# Fitting a nanobody to a GNAT acetyltransferase

How can a binder cover greasy side chains while satisfying the exposed backbone beside them? That is the problem at this helix-and-loop site on a GNAT family acetyltransferase from Lentilactobacillus kisonensis. Every structure and binding verdict here is computed, not measured.

Target: MKAPAFKEFTNQLDTVTTDGFIFEWQVNDPRERIVGLLIDGKVVGLVKFSREFSSRYNRIESIEVMKEYQGQGYGAMLMAFVMMDSFSNDGFEGFVALTSKSDGTENFYLHLGAKQRTKQLMIFDTEASQYVVSKYLPNGGIFK

Starting nanobody, our first lead: EVQLVESGGGLVQAGGSLRLSCVASGIDIRNKYMAWYRQPPGNERDWVATIVGRLTMYADSVKGRFTVSRDNAKNTLYLQMNSLEPEDTATYYCWDFYRNIWGQGTLVTVSS

Here is the predicted structure of the unmutated complex.
């Protein structure tokens, strides 16, 4: 398999078909960024996140992999991208946070190494993010 | 203009050491995702090492022998290569992930 490719779609959402995605993808806050995962030129997954400079972490707002591409680690690859971005910002040190819903998805994040800090808040610390990046983007992928 | 310039390559005996440098100009590489790749003669480019912030990662073939590092004040990426083997012979390139920019490369030849 070719290395995964990533592309920023924050201001180019009209060029990304929503066909095959259940969520309505849009930017609601100017700090938000949307990055897509491309397999063979097709966008198969999207992640929306923001860089929280006051507390020095990245926050994932939404993540979605197209149904026919689920179960292949692509969700973890999108998370790895956000973690890699966190490592690239001064003082963030790989920290990534998200709000979990108590519907079973928290088990996926816990398996990847997240720690649940409150009922709603899950955090990947430096070591957890290093593990995910090393496992799912060992050569970092390609940014288009 | 954004430019990456590698240096430090040369001829070295097996078991020897070299340190490669990659000087960036026109961009600030502080904490950014940077990597070293190498292209053996007649072969495709192979990933060698990655640095992003303080996170480093290595190809299995170089783990324990190569160390990637960065001097933010000099805007320079390094690759310290120890215990060199003839199979390490290649042109070595540094790479900026977000801009997809490559240097021109520096040749390392390891003789037995």
């Amino acid at each position: 398999m070719k290395a995964p490719a990533f592309k920023e779609f924050t201001n180019q959402l009209d060029t990304v078909t929503t066909d095959g995605f259940i969520f309505e993808w849009q930017v609601n806050d100017p700090r938000e960024r949307i990055v897509g995962l491309l397999i063979d030129g097709k966008v198969v997954g999207l992640v929306k996140f923001s860089r929280e400079f006051s507390s020095r972490y990245n926050r994932i707002e939404s993540i979605e992999v197209m149904k026919e591409y689920q179960g292949q680690g692509y969700g973890a690859m999108l998370m790895a991208f956000v973690m890699m971005d966190s490592f690239s910002n001064d003082g963030f040190e790989g920290f990534v946070a998200l709000t979990s819903k108590s519907d079973g998805t928290e088990n996926f994040y816990l398996h990847l190494g997240a720690k649940q800090r409150t009922k709603q808040l899950m955090i990947f610390d430096t070591e957890a993010s290093q593990y995910v990046v090393s496992k799912y983007l060992p050569n970092g992928g390609i940014f288009k | 203009e954004v430019q990456l310039v590698e240096s430090g390559g040369g001829l070295v005996q097996a078991g020897g050491s070299l340190r490669l440098s990659c000087v960036a100009s026109g961009i600030d590489i502080r904490n950014k995702y940077m990597a070293w790749y190498r292209q053996p003669p007649g072969n495709e480019r192979d990933w060698v090492a990655t640095i992003v912030g303080r996170l480093t990662m290595y190809a299995d073939s170089v783990k324990g022998r190569f160390t990637v590092s960065r001097d933010n004040a000099k805007n320079t990426l390094y690759l310290q290569m120890n215990s060199l083997e003839p199979e390490d012979t290649a042109t070595y390139y540094c790479w900026d992930f977000y801009r997809n920019i490559w240097g021109q490369g520096t040749l390392v030849t390891v003789s037995s």

Numbering is sequential along each chain, not by an antibody scheme. Edited residues are the binder's; their contact partners are the target's.

## R to K at position 30, L to F at 55, Y to W at 98

R30 has no steady partner, L55 in CDR2 meets F87, Q130 and V133, and Y98 in CDR3 touches F81 and F143 and hydrogen-bonds to D85. Does this candidate gain or lose predicted affinity?

Result: It loses heavily. No reliable pose emerges to show why.

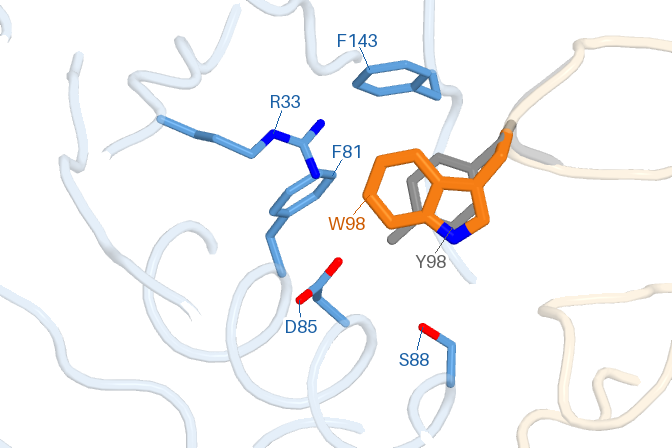
Y to W at position 98 (old gray, new orange), with target F81, D85 and F143 in blue. Each close-up shows one of several predicted models, with close polar atoms joined by dashes; the text counts only contacts that most of the models share.

## M to E at position 57, F to I at 97, Y to V at 98

M57 in CDR2 touches V133; F97 covers F81 and G141 through F143, beside binder Y98. Is predicted binding increased, decreased or unchanged?

Result: Greatly decreased, with no dependable pose. Losing both rings may uncover a hydrophobic patch.

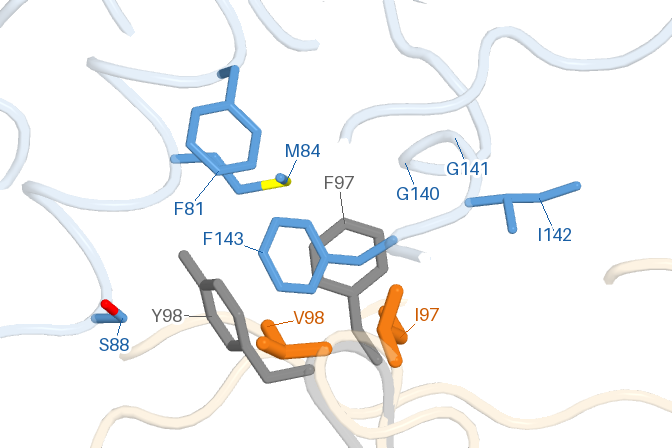
The edits at 97 and 98, overlaid on the earlier pose, near target F81 and F143.

## R to F at position 54, Y to L at 98

R54 in CDR2 forms a salt bridge with E93; Y98 bonds to D85. Is the prediction better, worse or a tie?

Result: Far worse. Placement is uncertain, but neither replacement can supply those polar interactions.

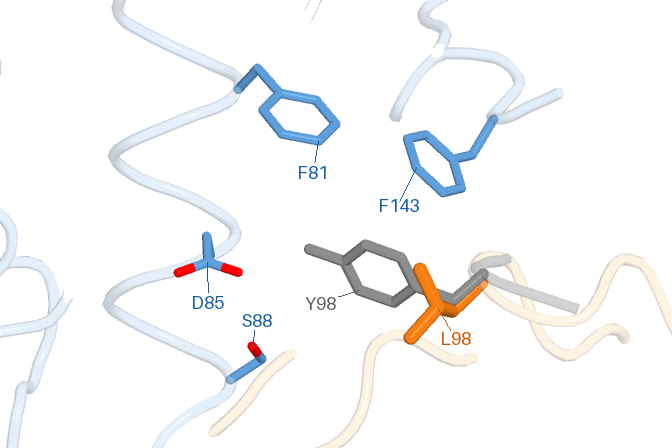
Y to L at position 98, near target F81, D85 and F143.

## R to Y at position 54, M to H at 57, W to H at 95

R54 pairs with E93, M57 meets V133, and W95 in CDR3 grazes G141. Is this candidate expected to bind better?

Result: No, much worse. Without a trustworthy pose, the cause stays open.

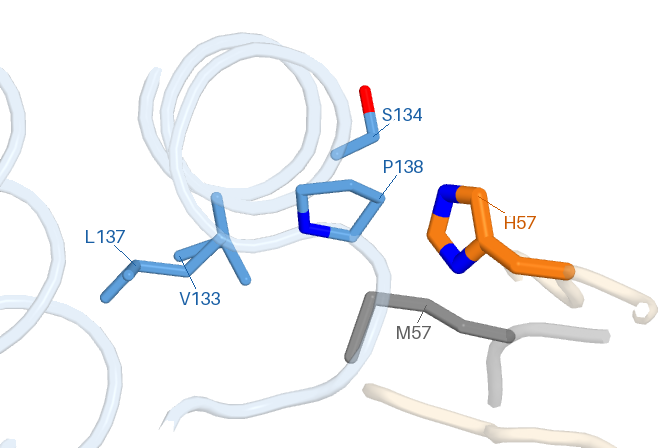
M to H at position 57, near target V133 and P138.

## Y to R at position 33, R to K at 54

Y33 in CDR1 rests on M84 and G140, bonding to the N139 and G140 backbone; R54 pairs with E93. Would we predict a gain or a loss?

Result: A gain, making this the current lead. Binder R33 keeps the M84 contact and G140 bond, K54 only brushes E93, and Y98 loses its D85 bond. These thinner contacts do not explain the improvement.

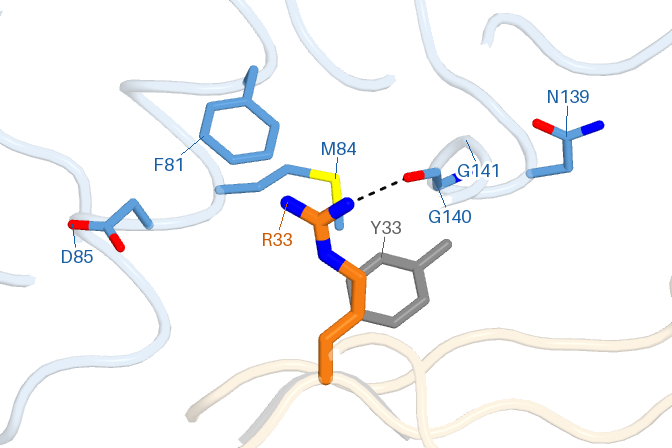
Y to R at position 33, near target M84, N139 and G140.

## R to Q at position 33, G to N at 53, M to L at 57

R33 holds M84 and G140, G53 in CDR2 grazes F87, and M57 now meets V133 and S134. Do these edits affect modelled binding?

Result: They seem to: it improves, and this becomes the current lead. Q33 keeps its predecessor's contacts, L57 shifts to P138, and N53 lies against F87, bonding to its backbone and to E93. Binder K32, W47 and Y98 gain hydrogen bonds, while N31 leaves S88. The added bonds may help, though no edit is isolated.

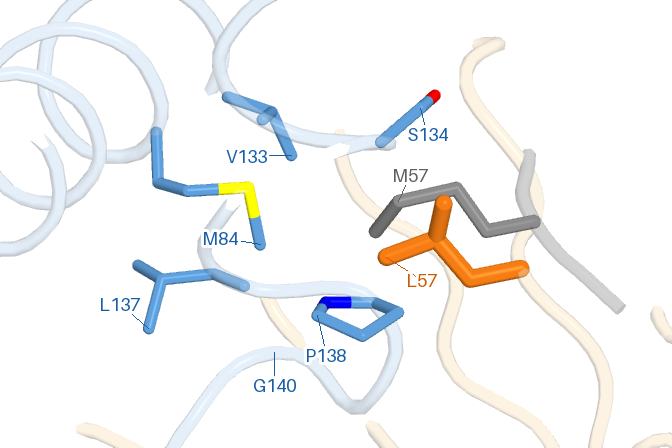
M to L at position 57, near target V133, S134 and P138.

## R to T at position 30, N to E at 31, L to T at 55

In CDR1, R30 skims S88 and D90, and N31 bonds to D90; L55 covers F87 and V133. Does predicted affinity rise or fall?

Result: It falls steeply, with no settled pose. Glutamate may repel target D90, and threonine offers less hydrophobic surface.

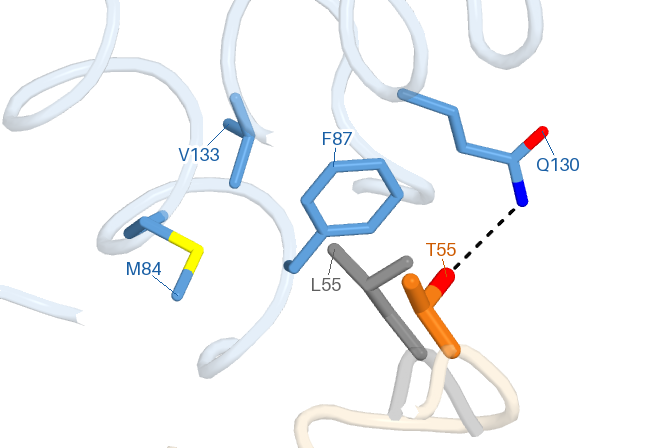
L to T at position 55, near target F87 and V133.

## N to F at position 53, W to Q at 95

N53 bonds to E93 and the F87 backbone; W95 now leans on I142. How would you classify the predicted effect on binding?

Result: Sharply decreased. F53 touches F87 and E93 without hydrogen bonds, Q95 has no steady partner, and binder Y98 releases D85. Lost bonding and packing may both matter.

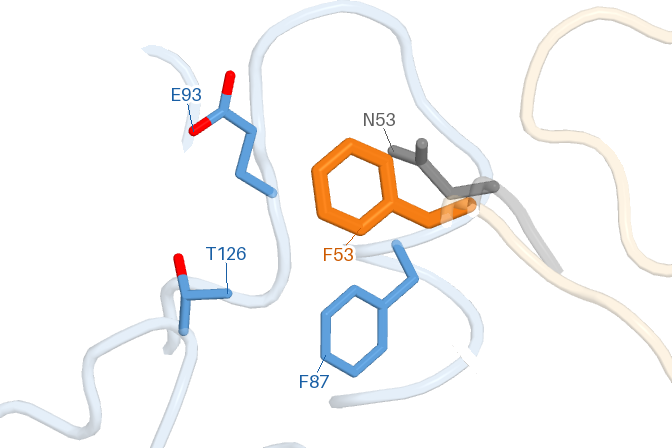
N to F at position 53, near target F87 and E93.

## R to H at position 30, Q to Y at 33, N to M at 100

R30 skims S88 and D90, Q33 holds M84 and G140, and N100 in CDR3 brushes F143. Better, worse or tie?

Result: Far worse in the prediction. The pose is unresolved, so we cannot single out the restored tyrosine.

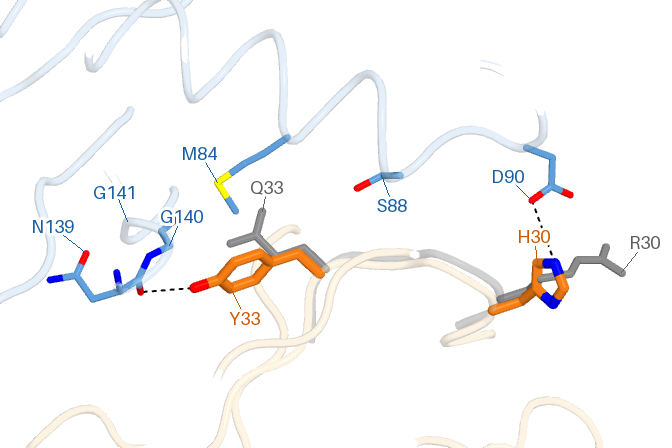
The edits at 30 and 33, near target M84, D90 and G140.

## T to I at position 50, L to A at 55, F to I at 97

T50 in CDR2 bonds to the N139 backbone, L55 covers F87 and V133, and F97 spans F81 and G141 through F143. Is modelled binding better?

Result: No, far worse, and the pose is unreliable. Removing a hydroxyl and shrinking hydrophobic side chains could each contribute.

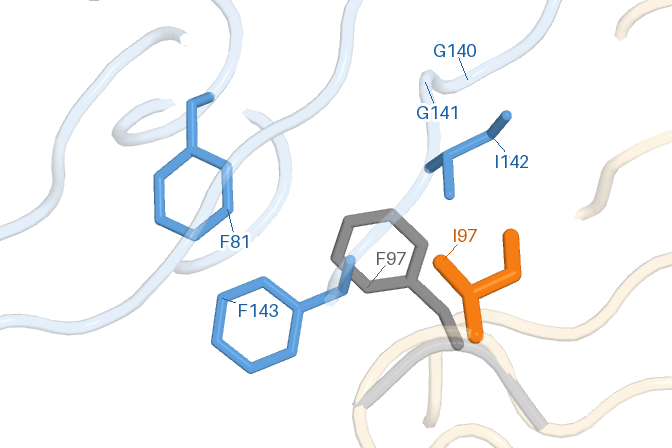
F to I at position 97, overlaid on the earlier pose, near target F81 and I142.

## N to D at position 31, L to F at 55, Y to K at 98

N31 bonds to D90, L55 meets F87 and V133, and Y98 engages F81, D85 and F143. A gain or a loss?

Result: A large predicted loss. F55 adds M84 and Q130, but D31 merely grazes S88, K98 hardly reaches F143, and binder K32 and W47 lose their hydrogen bonds. These losses plausibly outweigh the extra packing.

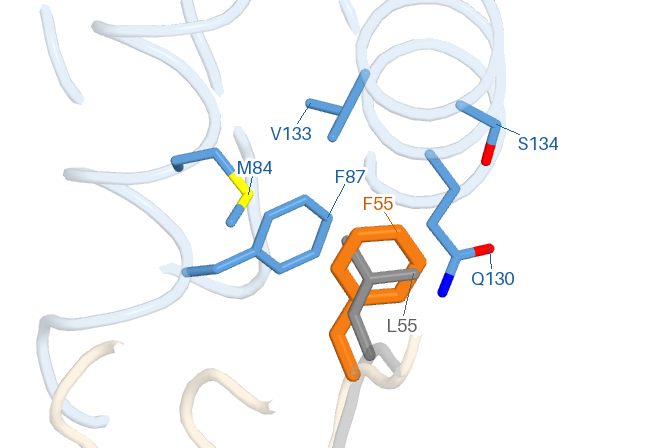
L to F at position 55, near target M84, F87, Q130 and V133.

## L to T at position 55, L to Y at 57

L55 sits against F87 and V133, L57 against P138. Does replacing them affect predicted binding?

Result: It seems to: binding weakens greatly, leaving no convincing pose. Threonine may be too small and polar, or tyrosine too bulky.

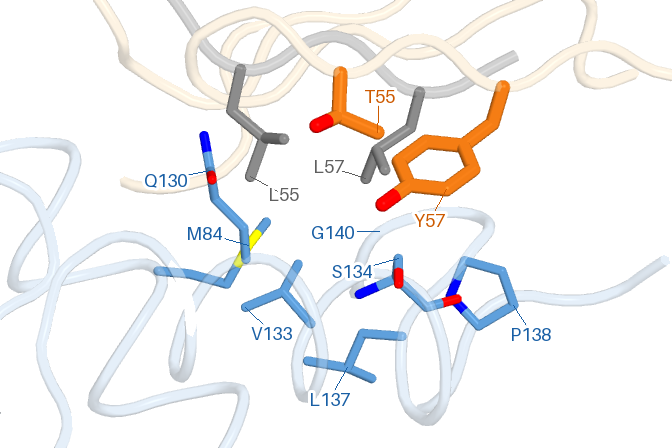
The edits at 55 and 57, near target V133 and P138.

## N to F at position 53, L to Y at 57

N53 bonds to F87 and E93; L57 touches P138. Is predicted affinity gained or lost?

Result: Much is lost, and placement is uncertain. Both edits have appeared in losing candidates, suggesting that rings fit poorly here.

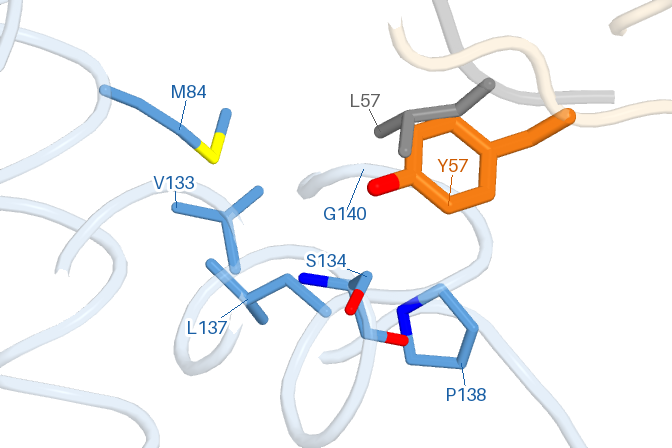
L to Y at position 57, near target S134 and P138.

## T to V at position 50, Y to F at 98

T50 hydrogen-bonds to the N139 backbone, Y98 to D85. Is computed binding increased, decreased or unchanged?

Result: Strongly decreased, with no reliable pose. Both edits roughly preserve shape while removing a hydroxyl, so at least one hydroxyl probably matters.

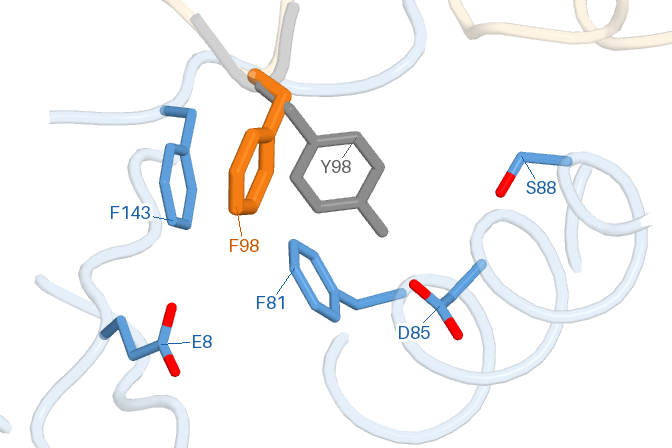
Y to F at position 98, near target F81, D85 and F143.

## R to V at position 30, K to Y at 32, L to A at 57

R30 brushes S88 and D90, K32 in CDR1 bonds to the S88 backbone, and L57 meets P138. Which prediction fits: better, worse or tie?

Result: Worse by far. The new contacts are uncertain; alanine may be too short to reach the target.

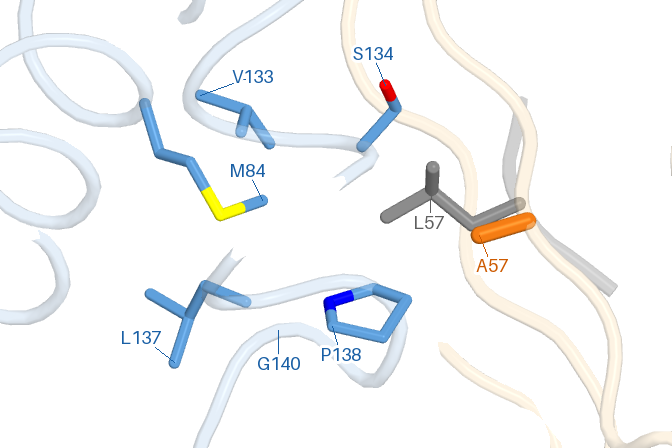
L to A at position 57, near target V133 and P138.

## R to K at position 30, K to N at 32, T to P at 56

R30 and K32 lie by S88; T56 in CDR2 has no steady partner. Should we expect better binding?

Result: No, the prediction is much worse, without a clear pose. Proline restricts the backbone and might distort CDR2.

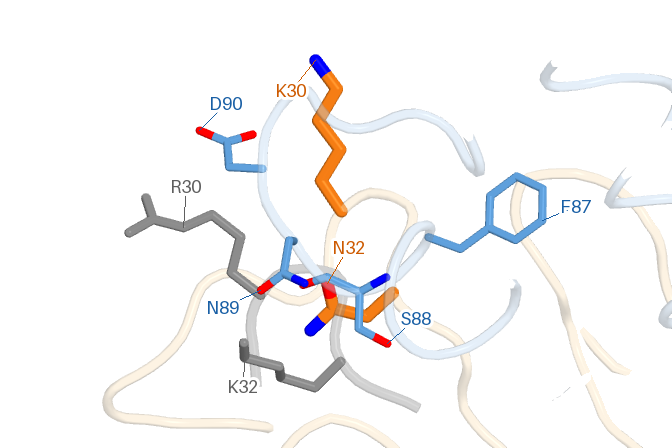
The edits at 30 and 32, near target S88 and D90.

## N to G at position 53, L to F at 55, F to N at 97

N53 bonds to F87 and E93, L55 meets F87 and V133, and F97 covers F81 and G141 through F143. Would this be a gain or a loss?

Result: A large predicted gain, giving a new lead. G53 only grazes F87, but F55 adds M84 and Q130, and N97 bonds to the G141 and F143 backbone while touching I142. Binder N31 regains S88, L57 trades P138 for S134, and K32 and W47 lose their hydrogen bonds. Broader packing and backbone pairing probably compensate. F55 also appears in losing candidates, so its company seems to matter.

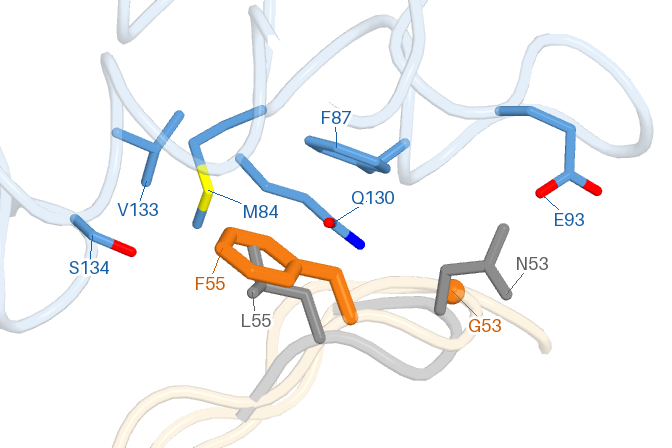
The edits at 53 and 55, near target M84, F87, Q130 and V133.

## What this target wants

That last candidate is the best overall, with a confidently modelled interface. It differs from the start by Q33, K54, F55, L57 and N97.

Final sequence: EVQLVESGGGLVQAGGSLRLSCVASGIDIRNKQMAWYRQPPGNERDWVATIVGKFTLYADSVKGRFTVSRDNAKNTLYLQMNSLEPEDTATYYCWDNYRNIWGQGTLVTVSS

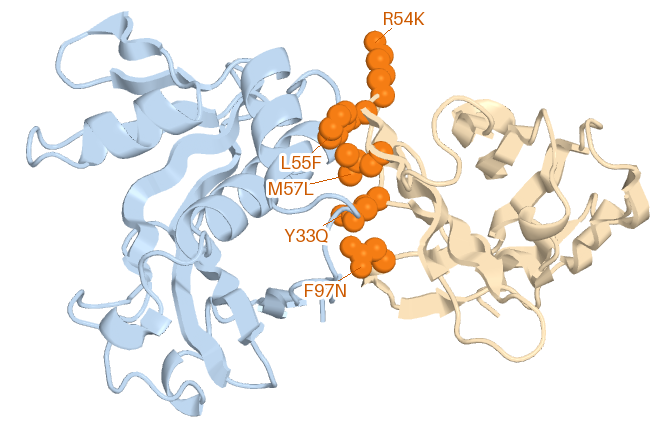
The final complex, target pale blue and binder pale orange, with changed side chains as orange spheres.

Against the target's helices, the predictions favor hydrophobic cover: binder V52 and F55 over M84 and F87, with L57 beside S134. Along the target's loop from N139 to F143, they favor compact polar side chains that bond to backbone, namely binder Q33, T50 and N97, flanked by the rings of W47, W95 and Y98.

They disfavor candidates that shrink binder position 55, put rings at 53 or 57, remove the hydroxyl at 50, or replace W95 or Y98. Because every candidate combines edits, each preference remains an inference.